# Fitting a nanobody to a NUDIX hydrolase

The site on this NUDIX hydrolase from Actinomycetes posed a problem of mixed chemistry. Its strands and loops presented valine, leucine and phenylalanine side chains beside charged ones, so a binder had to cover nonpolar surface while accommodating groups that prefer water.

Target sequence: MTPHLRPSVRAIVLDENDRILLCRFDFPHPVVPEQSKAVWAAPGGGVEPGEDRLTALRRELREETGLAIVAEPPHVWHQEVVAADVAPGFDGVINDYFLVRTNHFQPRGELTDDQLAAENLAAFRWWQLSEIAAHRGPELFSPRDLTTPLTALLTVGTPDQPVQLGL

Starting nanobody: EVQLVESGGGVVQPGRSLRLSCAASGFNIRNFFMHWVRQAPGKGLEWIGNILNPENIDYNPSLKSLVTISRDDSTNTLYLQMNSLRAEDTAIYYCARDPLLLLSGGLDYWGKGTLVTVSS

Here is the predicted structure of the unmutated complex.
């Protein structure tokens, strides 16, 4: 049986100096009360019923960051993960990543601070690739090995087919 | 289908060591945080620690001198080494998968557990 995976879209947002915009998501520790873990991930989210990927990507970027995109961005990475109950009614998720180049900006989207907190989104930061590669703090990146595919994008360019990612 | 099967439990004398195994199928453990959690009789869950890779292993501070978490990616197996076992280490020991890197909370798959009894 083929797993039923929930589609999600994410934007690899690069500024004119090749910094990547990431969101910090804070999650409670699954067993230890009052501890939390933080994960830096590209802005984005799930595709709603009846919504195509481009519509979802535009909506998520506008809501979270305020960034408006007009042209359809290149599809650069694809990630499938089987994970029961990560999304209700699904056997896992698909994350499709799209490359968006823009000028540097301060993220401020349509969501209020309370709405961002309800989505566990605690902060935004522009990261240099070298900062990600050198990071030794407790915070994690999603995908786990962000530096490898990001290095390839920055040095080789848009791939002919989306790169298949692990976690 | 995702499955986790713990083994290696049993009756052991105080002061001895024991290694528990967690055999995973349906996914690659190298791609997830994997946790060990235990539950002593009549108690709540106690987190032992987790591993994402050999350079990212975290332990419950109260247990970290007594336990070591490791994995073997070639056999898709998670391990818990426990040393200097005490009566209070009597518990059911579970392994569990954490989809944190999918931006999801909680532990989505658990094994059935393996019982460790530390008794004279």
């Amino acid at each position: 049986m083929t797993p039923h995976l929930r589609p999600s879209v994410r934007a690899i947002v690069l500024d004119e100096n090749d910094r990547i915009l990431l969101c910090r998501f804070d999650f409670p520790h699954p067993v230890v009360p009052e501890q939390s873990k933080a994960v830096w991930a590209a802005p984005g989210g799930g595709v709603e019923p009846g919504e195509d990927r481009l519509t979802a990507l535009r909506r998520e970027l506008r809501e979270e960051t305020g960034l408006a995109i007009v042209a359809e961005p290149p599809h650069v990475w694809h990630q499938e993960v089987v994970a029961a109950d990560v999304a209700p009614g699904f056997d896992g998720v698909i994350n499709d990543y799209f490359l968006v180049r823009t000028n540097h900006f301060q993220p401020r989207g349509e969501l209020t601070d309370d709405q961002l907190a309800a989505e566990n989104l605690a902060a935004f930061r522009w990261w240099q690739l070298s900062e990600i590669a050198a990071h030794r703090g407790p915070e994690l990146f999603s995908p786990r090995d962000l530096t490898t595919p990001l290095t390839a994008l920055l040095t080789v360019g848009t791939p002919d087919q989306p790169v298949q990612l692990g976690l | 289908e995702v499955q986790l099967v713990e083994s290696g439990g049993g009756v052991v004398q105080p002061g001895r060591s024991l290694r528990l195994s967690c055999a995973a199928s349906g996914f690659n453990i190298r791609n997830f945080f994997m946790h060990w959690v235990r539950q002593a009789p009549g108690k709540g869950l106690e987190w032992i620690g987790n591993i994402l890779n050999p350079e990212n292993i975290d332990y419950n501070p109260s247990l970290k001198s007594l336990v070591t978490i490791s994995r073997d990616d070639s056999t898709n197996t998670l391990y818990l080494q426990m040393n200097s076992l005490r009566a209070e280490d009597t518990a059911i020991y579970y392994c569990a998968r954490d989809p944190l890197l999918l931006l999801s909370g909680g532990l989505d798959y658990w094994g059935k557990g393996t019982l460790v009894t530390v008794s004279s």

All structures were generated by modelling, and all effects on binding were predicted from them rather than measured. Residues are numbered sequentially along each chain, not by an antibody scheme. Each step was built on and compared with the reference, the best design up to that point.

## Step 1: L100Q/Y109W

Predicted binding deteriorated sharply after L100Q/Y109W. In the binder's CDR3, L100 had rested against target F27, K37 and V39, while Y109 only grazed target A84. The variant could not be placed reliably and was dropped. A polar amide may have suited the leucine's greasy surroundings poorly, but the edits were not tested separately.

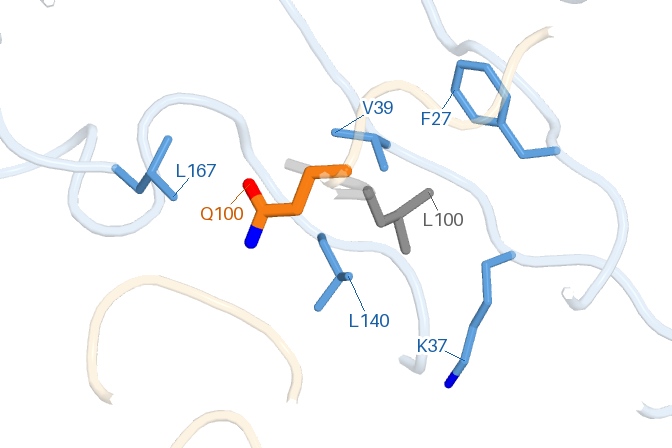
L100Q laid onto the reference pose, with the old side chain gray, the new one orange and target residues including F27, K37 and V39 blue. These views use one predicted model apiece and draw its polar contacts as dashes; only those that persist from model to model count as bonds in the text.

## Step 2: S104M/D108T

S104M/D108T reduced predicted binding and was not kept. Both CDR3 residues had made only light contact, S104 with target F27 and V86, and D108 with target A84 and V86. The variant's placement was uncertain, and those marginal contacts did not explain the loss.

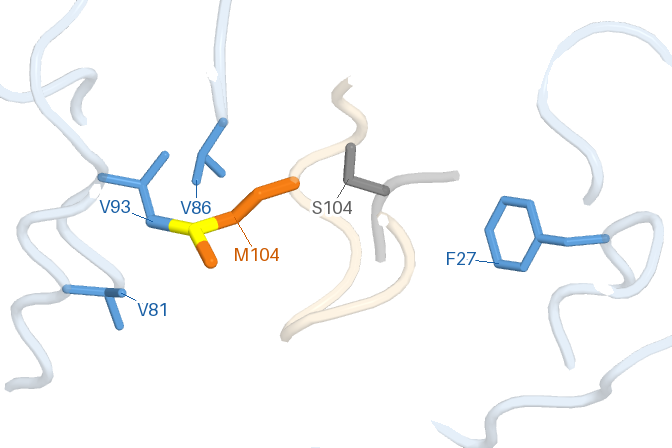
S104M with target F27, V81, V86 and V93.

## Step 3: L103I

The L103I variant was predicted to bind the target far worse. Binder L103, in CDR3, had nestled against F25, F27, V39 and A41 on the target's strands, and no dependable complex emerged with isoleucine. The isomers are similarly hydrophobic, but isoleucine branches nearer the backbone, which suggested that shape mattered here. Leucine stayed.

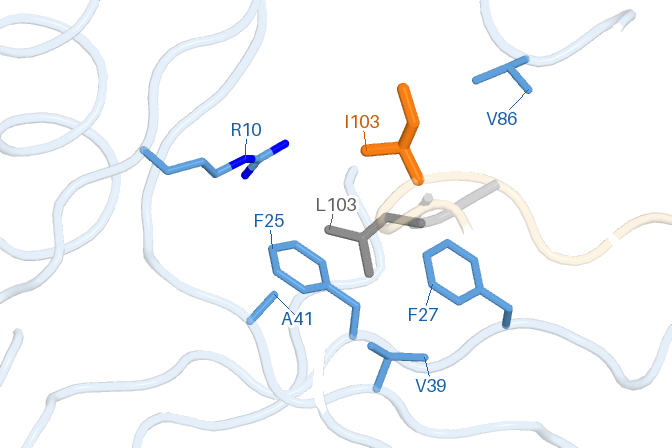
L103I with target F25, F27, V39 and A41.

## Step 4: N56A/L103F

Once N56A/L103F was introduced, the nanobody became a much weaker predicted binder, with no convincing pose, and both edits were discarded. N56 in CDR2 had merely brushed target L140. Phenylalanine may have been too bulky for the space L103 filled, although N56A could have contributed.

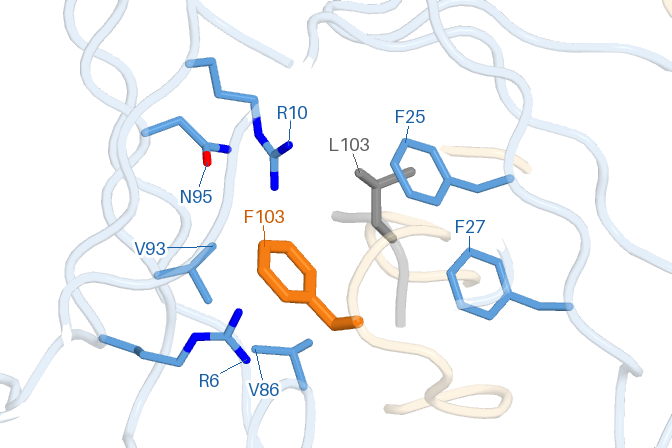
L103F with target R10, F25, F27 and V86.

## Step 5: L102F

Predicted binding improved after L102F. This CDR3 leucine had touched target V81 and V86. Phenylalanine kept both and also reached target A83 and V93, while binder F32 gained contact with target V86. The larger ring probably covered this nonpolar patch more fully. The variant became the reference.

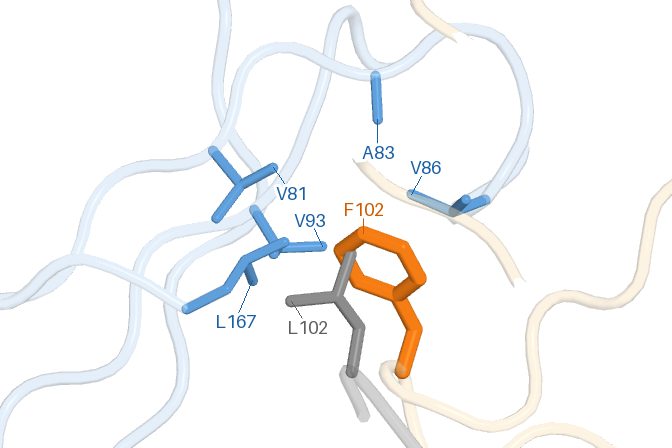
L102F with target V81, A83, V86 and V93.

## Step 6: S104H/Y109W

S104H/Y109W lowered the computed affinity, so the reference stood. Binder Y109 now lay against target D85 and formed a hydrogen bond to it, whereas tryptophan scarcely reached it. Histidine at 104 only skimmed target F27, as serine had, along with V86. The lost hydrogen bond was a plausible cause, though not an isolated one.

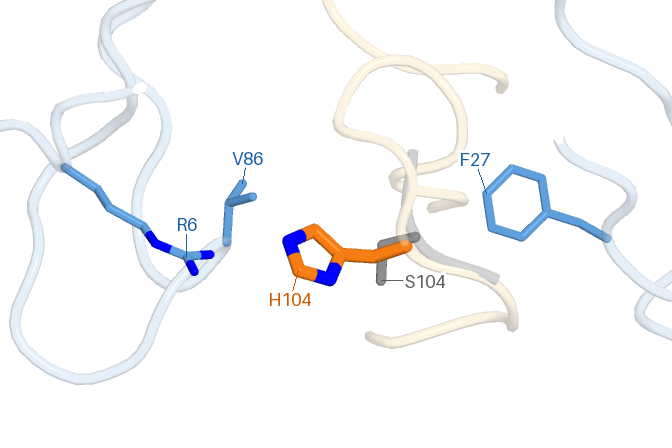
S104H with target R6, F27 and V86.

## Step 7: F32W/R97Y

The F32W/R97Y variant was expected to bind far worse and was set aside. F32 in CDR1 had covered target A83 and V86, and R97 in CDR3 had donated a hydrogen bond to the backbone of target A84. The new contacts could not be established. Crowding by tryptophan, loss of the arginine's bond, or both may have been responsible.

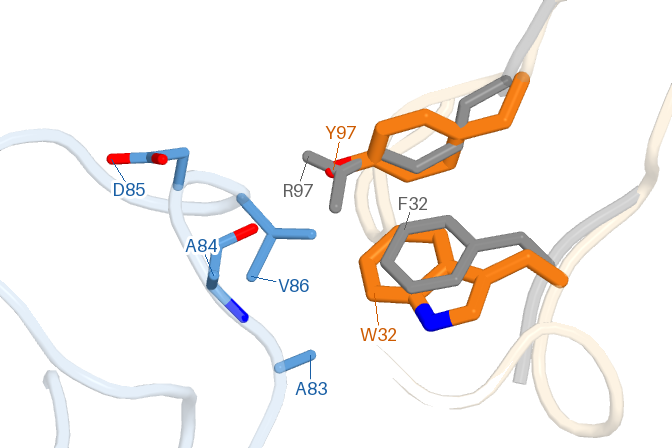
F32W/R97Y laid onto the reference pose, with target A83, A84, D85 and V86.

## Step 8: H35M/G105W

With H35M/G105W, the nanobody became a far weaker binder in the model, and neither edit was retained. H35 in CDR1 had leaned on target P30, and G105 in CDR3 had lain just within reach of target F27. No trustworthy arrangement was found. Replacing glycine with tryptophan might have distorted the loop, or methionine might have fitted the proline less well.

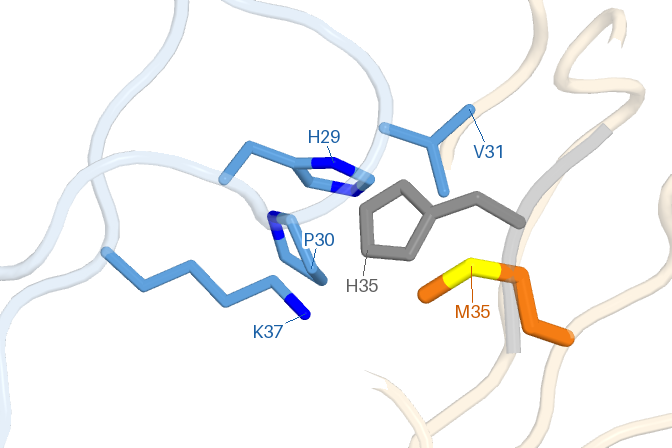
H35M with target H29, P30, V31 and K37.

## Step 9: L52F/F102I

Modelled binding deteriorated greatly after L52F/F102I, leaving the reference unchanged. L52 in CDR2 had lain along target R144, while binder F102 covered the valine-rich patch. The variant had no clear binding geometry. Isoleucine probably lacked the ring's reach, but its effect could not be separated from that of L52F.

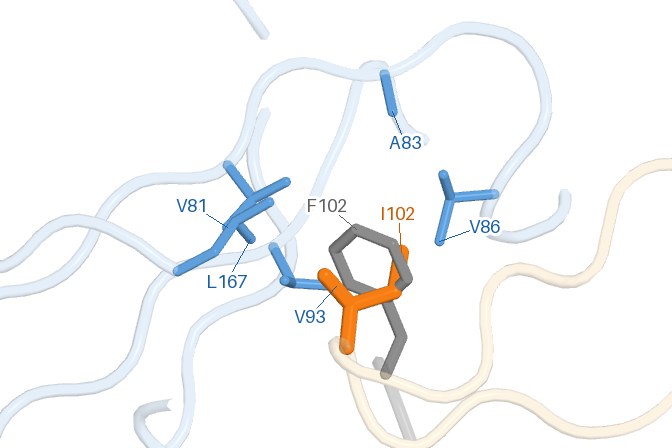
F102I with target V81, A83, V86 and V93.

## Step 10: L52N/L101F

L52N/L101F strongly reduced predicted binding and was rejected. Both binder leucines had contacted target R144, and L101 in CDR3 also met target L167. The variant's contacts were unresolved. Leucine may have suited the hydrocarbon stem of the arginine, although neither position was ever edited alone.

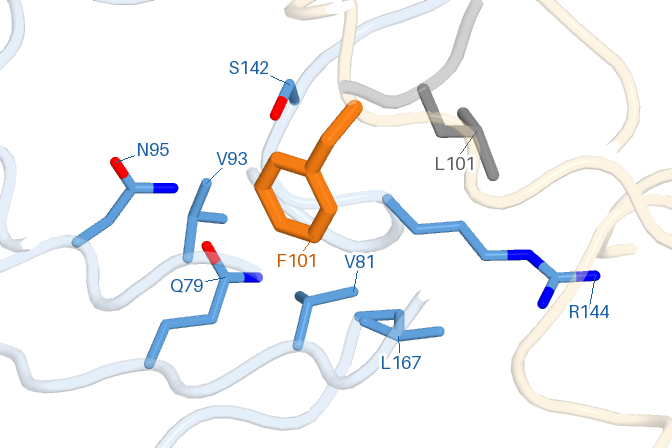
L101F with target V81, S142, R144 and L167.

## Step 11: N31L/N53D

The N31L/N53D variant was predicted to bind the target better and became the reference. In CDR1, leucine kept the asparagine's contact with target L167 and extended to V81. In CDR2, N53 had hardly touched target R144, whereas aspartate formed a salt bridge with it. Added nonpolar contact and charge pairing could each have helped.

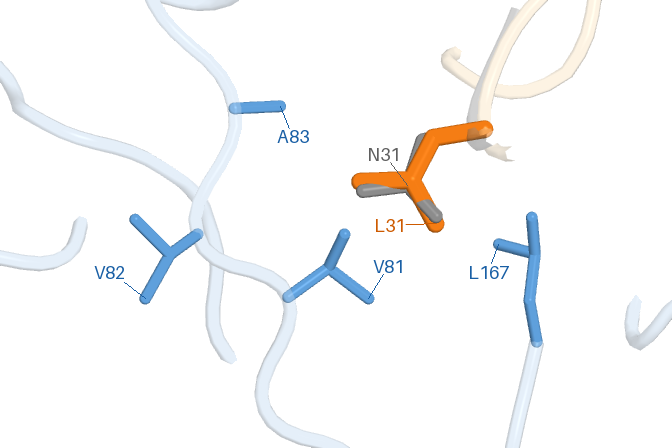
N31L with target V81, V82, A83 and L167.

## Step 12: L103I

Once L103I was introduced into this newer reference, predicted binding again became far weaker. Leucine had still sat against target F25, F27 and V39, and the isoleucine variant again lacked a credible pose. The gains elsewhere apparently had not relaxed the demand on shape, and L103 was retained.

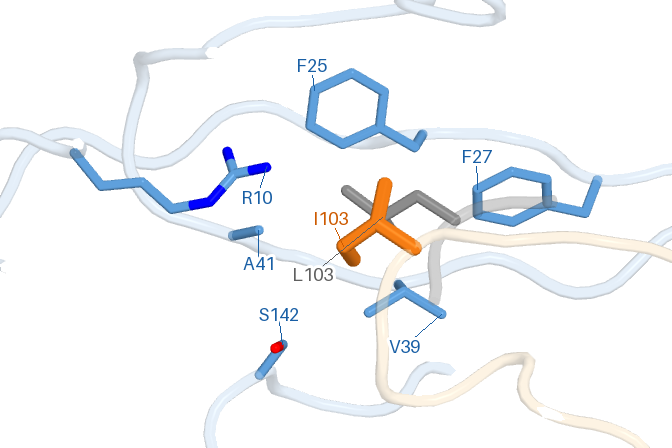
L103I with target F25, F27, V39 and S142.

## Step 13: L100I/S104R

Computed binding improved after L100I/S104R, and both edits were carried forward. Isoleucine preserved the leucine's contacts with target F27, K37 and V39. Where serine had only grazed target F27, arginine lay against target V86 and donated a hydrogen bond to its backbone. That longer reach offered a possible explanation, but a better fit of isoleucine could not be excluded.

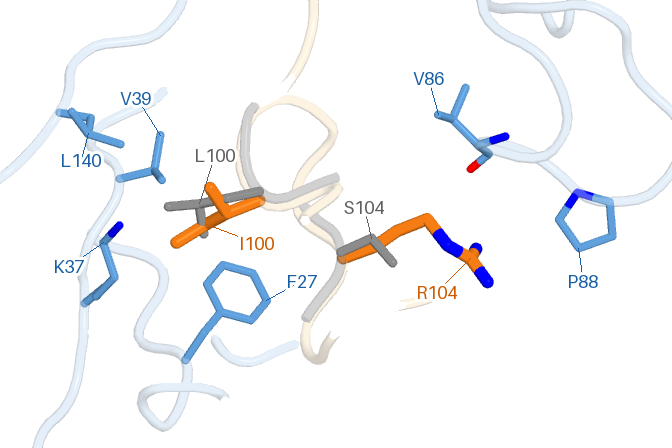
L100I/S104R with target F27, K37, V39 and V86.

## Step 14: F102E

F102E reduced predicted binding and was not adopted. Glutamate still met target V81 and V86 but gave up A83 and V93, and binder L31 lost its contact with target V81. A carboxylate is costly to remove from water and probably found little compensation on this nonpolar patch.

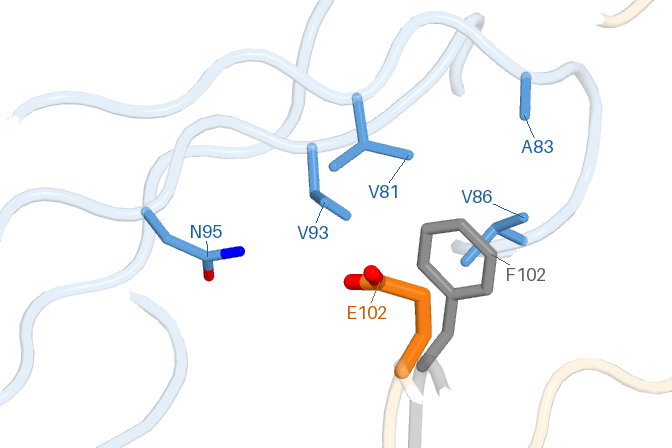
F102E with target V81, A83, V86 and V93.

## Step 15: D53Q/L103D

The D53Q/L103D variant was predicted to bind far worse, could not be positioned with confidence and was discarded. Glutamine removed the charge that had paired with target R144, while aspartate put a charge where leucine had met target F25, F27 and V39. Either change could have been damaging.

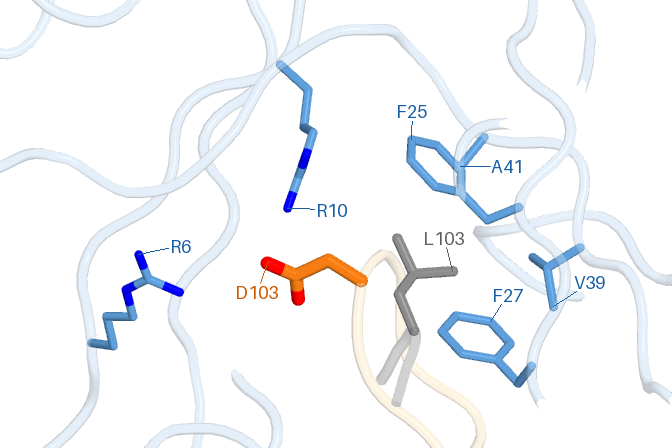
L103D with target F25, F27, V39 and A41.

## The resulting nanobody

The best design came from step 13 and carried N31L/N53D/L100I/L102F/S104R. It was predicted to bind far better than the starting nanobody, and its interface was modelled with confidence.

Final sequence: EVQLVESGGGVVQPGRSLRLSCAASGFNIRLFFMHWVRQAPGKGLEWIGNILDPENIDYNPSLKSLVTISRDDSTNTLYLQMNSLRAEDTAIYYCARDPILFLRGGLDYWGKGTLVTVSS

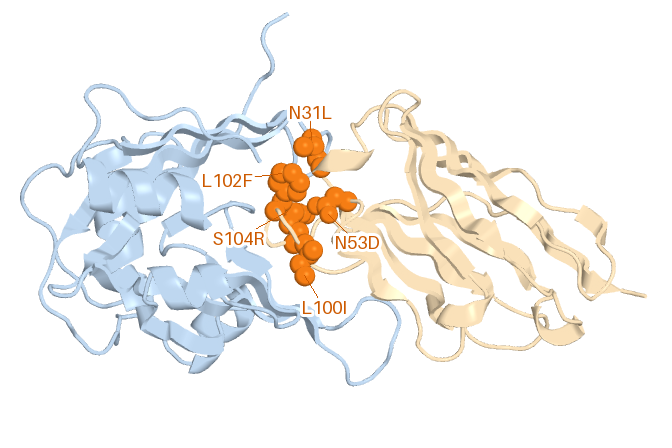
The final complex, with the target pale blue, the binder pale orange and side chains that differ from the start as orange spheres.

## What the target asked of a binder

The predictions favored a hydrophobic CDR3 of particular shape: leucine at 103 against target F25, F27 and V39, an aliphatic residue at 100, and phenylalanine at 102 across target V81, A83, V86 and V93. Around this core, as parts of paired edits, they favored leucine at 31, aspartate at 53 opposite target R144, and arginine at 104 reaching the backbone of target V86.

Binder R97 and Y109 supplied hydrogen bonds to the same target loop, with F32 packed alongside. Binder L52 and L101 lay against target R144, while H35, V37, W47 and L107 covered the target loop from H29 to V32.

The predictions argued most directly against isoleucine at 103 and glutamate at 102. Paired edits also cautioned, less conclusively, against polar residues in the core, extra bulk at 32, 101, 103 or 105, and replacing H35, L52, R97 or Y109.